Shaping a minibinder for superoxide dismutase

The target is a superoxide dismutase from the Cyanobacteriota/Melainabacteria group: MSTATFGLQAKKFTHLKGLKGISDELLETHFKLYEGYVNNCNTLHQKVEELTKGGKSGTPEYSELKRRYGFEHNGVILHEYYFENMKPSGNPIDQNGKLHKKICECFWDWNTFEQDFKNVGKMRGIGWAILFQDPNTKRLSNHFIMDHENGNPAGYKPILVMDVWEHAYIPDYKATERPKYIDAFWSNVDWKVIESRLLG

The starting design is a 79-residue minibinder: SEEIEKEKDEVLKELIFIRDNVMYSRFDYYYILYKNGKASEESFKYFIKLMKEYLETGDEEIADKIKEEFYEALQKLRQ

In silico complex, binder last:
Amino acid sequence: MSTATFGLQAKKFTHLKGLKGISDELLETHFKLYEGYVNNCNTLHQKVEELTKGGKSGTPEYSELKRRYGFEHNGVILHEYYFENMKPSGNPIDQNGKLHKKICECFWDWNTFEQDFKNVGKMRGIGWAILFQDPNTKRLSNHFIMDHENGNPAGYKPILVMDVWEHAYIPDYKATERPKYIDAFWSNVDWKVIESRLLG
Amino acid sequence: SEEIEKEKDEVLKELIFIRDNVMYSRFDYYYILYKNGKASEESFKYFIKLMKEYLETGDEEIADKIKEEFYEALQKLRQ
């Protein structure tokens, strides 16, 4: 147990300097929040291991750590997907590629997909708008994930990930200007990265 | 200081216990600003005070004041 799951390392995302409409200053603080999730995950794993080895898995402390696991772990993973799928000015989708074809199969056309994803991002609440792929049917669908863990379809793979927590756009945008942030995010999407995530 | 770090840890633990993830994120973000010299010690101490009052009372007017203080701190970063 102690040798298989311990020691997450924070990734570096040096490719993000100069995003359109998302300042380097905002991103610097966002990277530190992400590093906090990594550190918390490692601390959580260590404490759970100590409690398990000590025969204390039946305690309230253990239960609280287990309930917190999804929040911290998904905080790490979703931020990594988010930072990885952006690039200054983005990369355009290959309109002849497999991703574009799959999107049109699932959403009828690109414009319907784009509006559906952006409207999910505008949903009331704090969390994530994510394009998922079902690994069994290969179908794509957009979902809002509240916080870091509420609403995740079990087993679906994140393909396109947009953070809509306050820390993703304030102070670059006012609290009421999430739609402007979403448009900025969209202009920075690296569609080559998104296509590389497609299972088929 | 050591006392601020202790109070910060206590606030975070309580926010985790009640599962108030929005207030947790705001508090953790403000702490990062303080640690990086982008928010003063005095302003972070005040933020701690508001969070403790919120945790004790559950008062929505205090929750609104925390939100306002958080947004004001972020807006100062743009200046």

Every structure and every effect on binding described here is computed, not measured.

The site is built from target helices and loops. It offers nonpolar surface at Leu33, Phe71, Ile126, Trp165, Ile170 and Pro171, among charged residues such as Arg68, Asp147 and Glu166. The binder meets it mainly with helices 2 and 4. Each variant is made from the running best, initially the starting design, and compared with it.

Q: Is binding to the target preserved, improved or reduced following Y29F?

A: Preserved, by prediction. Binder Tyr29, in helix 2, rests against target Thr29, Leu33 and His167, and phenylalanine keeps the same partners. This suggests that the hydroxyl adds little here. The starting design remains the running best.

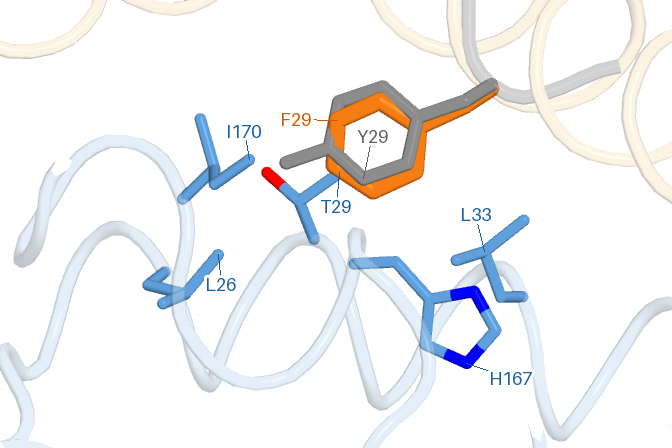
Y29F beside target Thr29, Leu33 and His167, with the old side chain gray, the new one orange and target residues blue. Only one of the repeated predictions is pictured each time, with dashes for its possible hydrogen bonds; only those that persist from model to model count as bonds in the text.

Q: What is the expected affinity change for the variant with V22F and Y71K?

A: A large predicted decrease. Binder Val22 touches target Ile126, while binder Tyr71 hydrogen-bonds to target Glu166 and lies against Ile170 and Ala175. The variant cannot be placed reliably. Phenylalanine may be too bulky, or lysine a poor replacement for the tyrosine ring, but the effects cannot be separated.

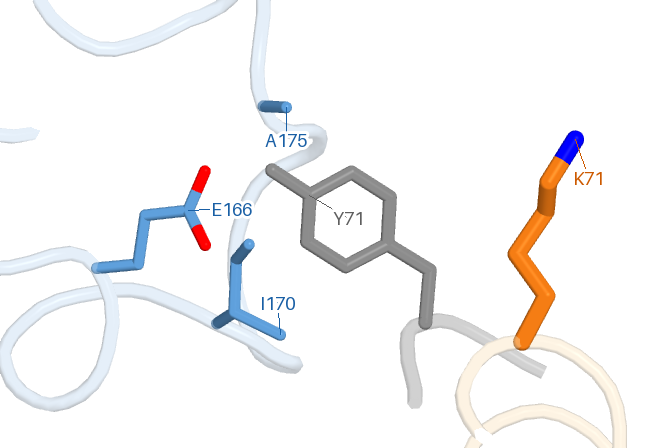
Y71K near target Glu166, Ile170 and Ala175.

Q: In which direction do I16Q and R78I push binding?

A: Downward, in the prediction. Binder Ile16 leans on target Arg68, and binder Arg78 hydrogen-bonds to the backbone of target Pro171 and Asp172. The new contacts are uncertain. An isoleucine side chain cannot make those bonds, though the glutamine may share the blame.

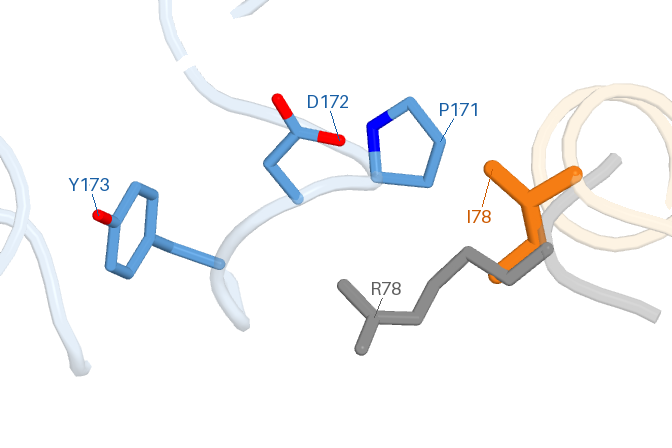
R78I near target Pro171, Asp172 and Tyr173.

Q: Would Y24D with I32Q bind the target any differently from the running best?

A: Yes, it is predicted to bind far more weakly. Binder Tyr24 hydrogen-bonds to target Asn40 and meets Phe71, while binder Ile32 covers target Lys32 and Leu33. No dependable arrangement emerges for the variant. Both substitutions trade nonpolar surface for polar groups, which plausibly undermines helix 2's packing on the target.

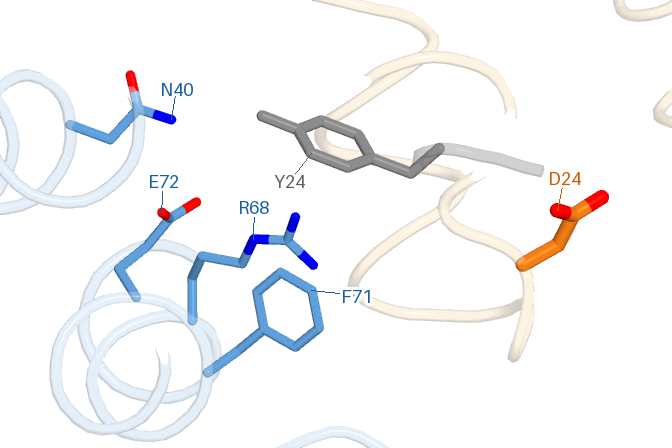
Y24D, laid onto the earlier design's pose, with target Asn40, Arg68, Phe71 and Glu72.

Q: What happens to binding if we go with I32V and R78V?

A: Predicted binding gets much weaker. Valine shortens the side chain facing target Lys32 and Leu33, and at binder position 78 it cannot hydrogen-bond to the target backbone. Either loss could matter, and the modelled complex is too uncertain to say which.

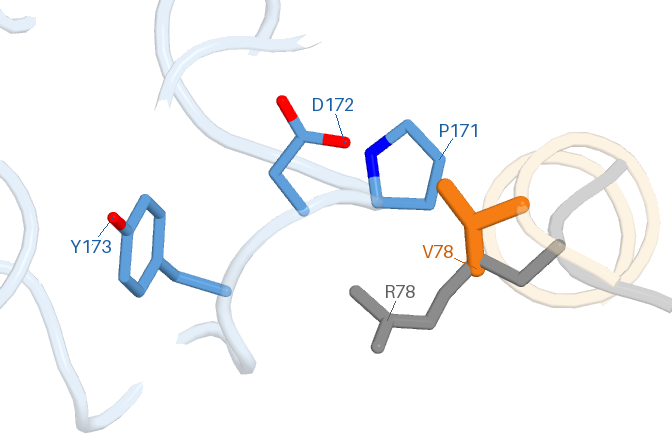
R78V, superimposed on the earlier design's pose, with target Pro171, Asp172 and Tyr173.

Q: How is the thermodynamic favourability of binding affected by L74W?

A: It is computed to go down sharply. Binder Leu74, in helix 4, sits against target Ile170 and Pro171. With tryptophan there, the binder has no trustworthy placement. The large, rigid ring probably does not fit where leucine does.

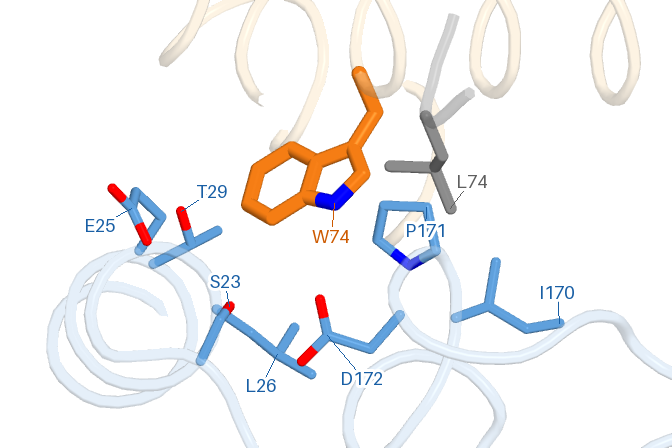
L74W among target Leu26, Thr29, Ile170 and Pro171.

Q: Is binding preserved, improved or reduced following D28K?

A: Improved, by prediction. Binder Asp28, in helix 2, only grazes target Leu33, and lysine merely brushes Leu33 and Asn40. Elsewhere, binder Arg78 stops packing against target Asp172. These contacts do not explain the gain. D28K is carried forward into the new running best.

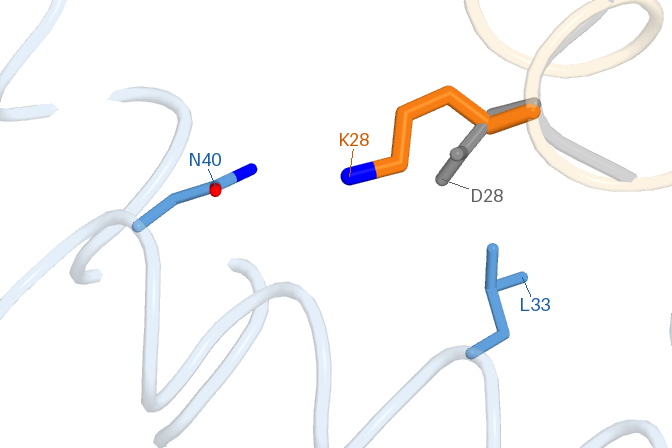
D28K near target Leu33 and Asn40.

Q: What is the expected affinity change for the variant with Y29F and R78K?

A: A predicted increase. Binder Phe29 keeps the tyrosine's partners and adds target Leu26. Binder Arg78 at this stage only rests on target Pro171, whereas lysine also hydrogen-bonds to its backbone. Binder Leu77 reaches target Leu26 as well, and binder Asn36 leaves target Lys32. Y29F alone was neutral in the starting design, so the gain may come from the lysine or from the combination. Both substitutions join the running best.

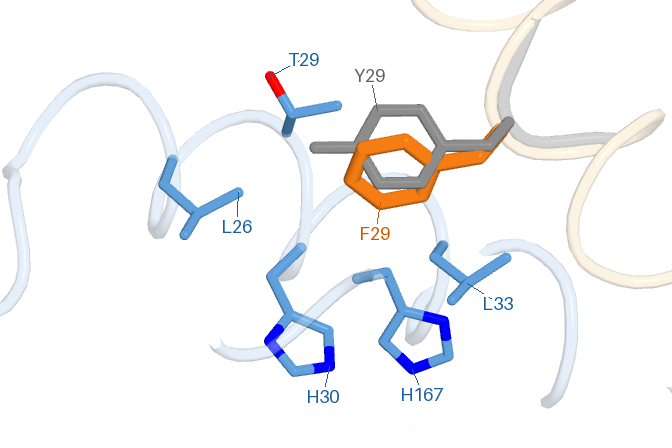
Y29F with target Leu26, Thr29, His30, Leu33 and His167.

Q: In which direction does Q75M push binding?

A: Downward, as modelled. Binder Gln75, in helix 4, hardly reaches target Pro171. Methionine settles against it, but binder Leu77 loses target Leu26. The new contact may come at the expense of a more useful one.

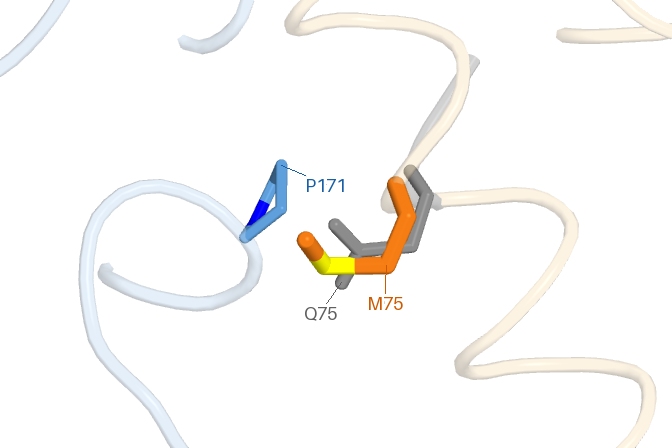
Q75M beside target Pro171.

Q: Would N21R with K28W bind any differently from the running best?

A: Yes, it is expected to bind much more weakly. Binder Asn21, in helix 2, hydrogen-bonds to target Arg68 and Asp147. Arginine gives up both bonds and forms a salt bridge with target Glu149. Binder Trp28 gains packing against target Leu33, while binder Phe29 loses target Leu26. The missing hydrogen bonds are a plausible cause, although neither substitution is isolated.

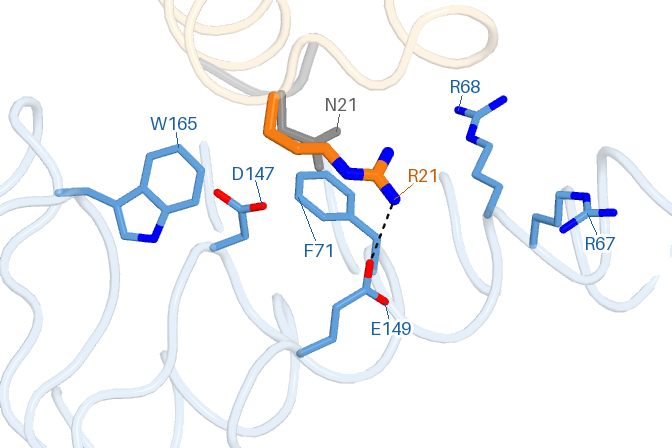
N21R among target Arg68, Phe71, Asp147 and Glu149.

Q: What happens to binding if we go with R26Y?

A: Computed binding gets far weaker. Binder Arg26, in helix 2, forms a salt bridge with target Glu166, and tyrosine offers only a hydrogen bond. Binder Phe29, Ile32 and Phe70 also lose their respective contacts with target Leu26, Thr29 and Glu166, although binder Asn36 regains target Lys32. The charge pair may help seat both helices.

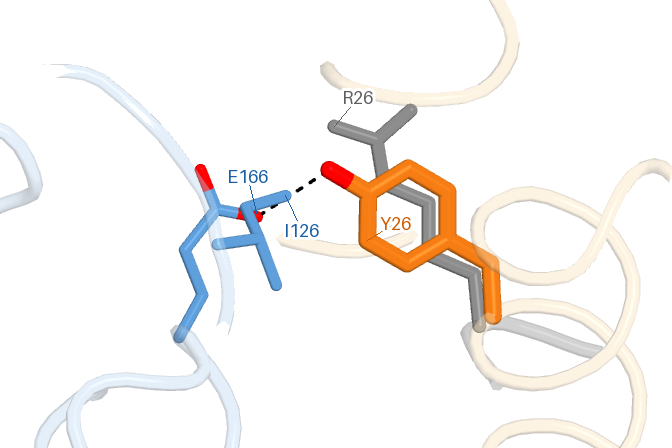
R26Y near target Ile126 and Glu166.

Q: How is the favourability of binding affected by N21Y?

A: It is predicted to go down. Tyrosine still lies against target Phe71 and Asp147, but exchanges the hydrogen bonds to Arg68 and Asp147 for one to Glu149. New packing by binder Ile16 and Lys28 does not make up the difference. As with arginine, a larger residue seems unable to do asparagine's bridging job.

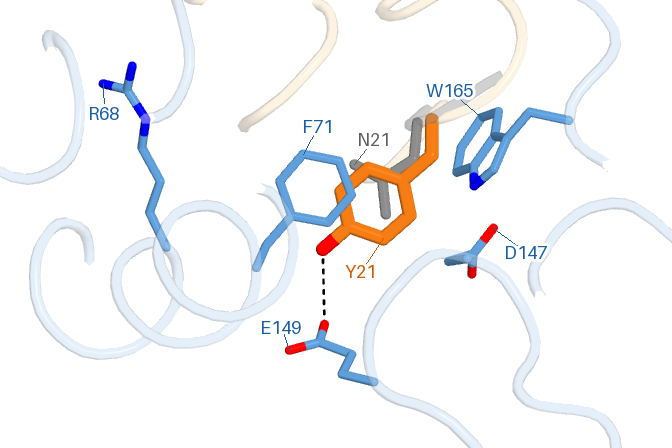
N21Y among target Arg68, Phe71, Asp147 and Glu149.

Q: Is binding preserved, improved or reduced following F29L and K78W?

A: Greatly reduced, by prediction. Binder Phe29 spans target Leu26, Thr29, Leu33 and His167, and binder Lys78 bonds to the backbone of target Pro171. How the variant would sit is unclear. Leucine may cover too little of its patch, or tryptophan may be too bulky beside the target loop.

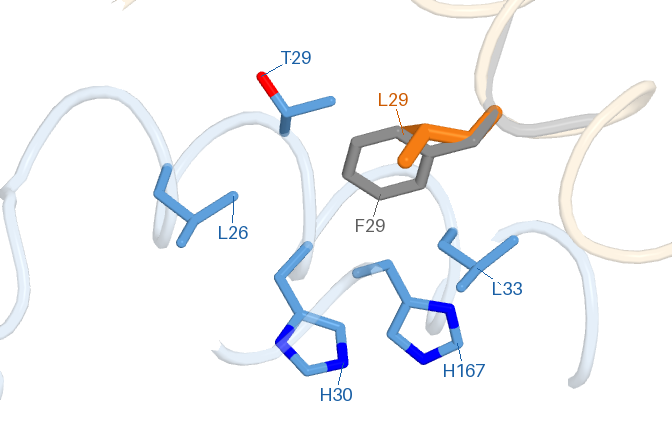
F29L, laid onto the earlier design's pose, with target Leu26, Thr29, Leu33 and His167.

Q: What is the expected affinity change for the variant with L33R and F70K?

A: A large computed decrease. The binder's own Leu33 scarcely meets target Thr29, while binder Phe70 lies against target Glu166. Lysine might seem a natural partner for that glutamate, yet no convincing complex results. Replacing two nonpolar residues with charges may disturb the interface or the binder's own fold.

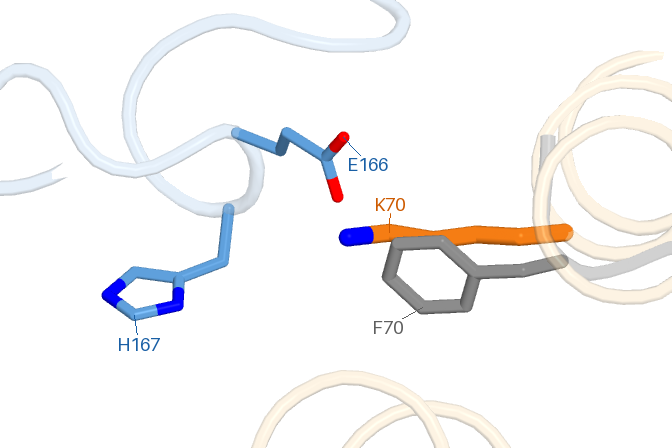
F70K, superimposed on the earlier design's pose, with target Glu166 and His167.

Q: In which direction does L74K push binding?

A: Steeply downward, in the prediction. The variant has no reliable placement, but lysine would bring a charge to where binder Leu74 meets nonpolar target Ile170 and Pro171. Together with L74W, this suggests that the position needs both moderate size and nonpolar character.

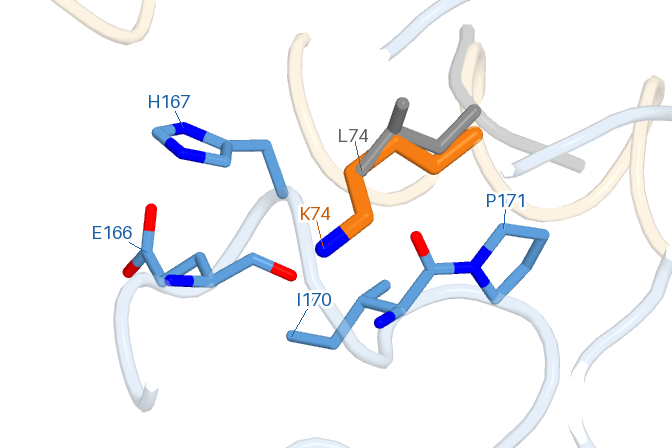
L74K near target Glu166, His167, Ile170 and Pro171.

Q: Would I16S with S25D bind any differently from the running best?

A: Yes, it is predicted to bind more strongly. Binder Ser16, in helix 1, keeps isoleucine's contact with target Arg68 and adds a hydrogen bond to it. Binder Asp25, in helix 2, retains serine's contact with target Trp165 and hydrogen bond to His167, and now also packs against His167, despite the nearby like charge of target Glu166. Binder Lys28 gains packing on target Leu33. Either substitution could supply the gain, and both are kept.

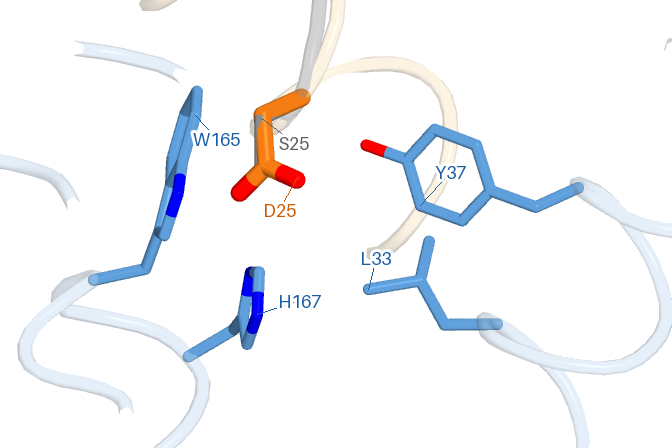
S25D among target Leu33, Tyr37, Trp165 and His167.

The overall best design carries I16S, S25D, D28K, Y29F and R78K. Its interface is modelled with confidence, and it is predicted to bind far better than the start: SEEIEKEKDEVLKELSFIRDNVMYDRFKFYYILYKNGKASEESFKYFIKLMKEYLETGDEEIADKIKEEFYEALQKLKQ

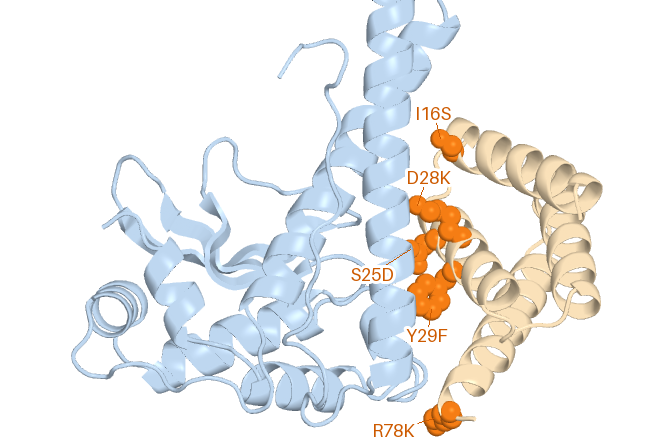
The final complex, with the target pale blue, the binder pale orange and the side chains that differ from the start as orange spheres.

What does this target want from a binder? Along binder helix 2, the predictions favor a compact asparagine at 21 to bridge target Arg68 and Asp147, and arginine at 26 to pair with target Glu166. They also favor an aromatic ring at 29 and isoleucine at 32 over the patch around target Leu33, with binder Val22 on target Ile126 and binder Tyr24 on target Phe71. On helix 4, they favor the rings of Phe70 and Tyr71 beside target Glu166, and a medium-sized nonpolar residue, Leu74, against target Ile170 and Pro171. Single substitutions make the clearest case at binder positions 21, 26 and 74, while the other preferences rest mostly on paired changes.

Around this core, the predictions favor binder Lys28, Lys78 together with Phe29, and the small polar pair Ser16 and Asp25. They argue against large residues at 21, losing the positive charge at 26, bulk or charge at 74, and methionine at 75. Nonpolar replacements at 78 also look unfavorable, though each comes with a second substitution.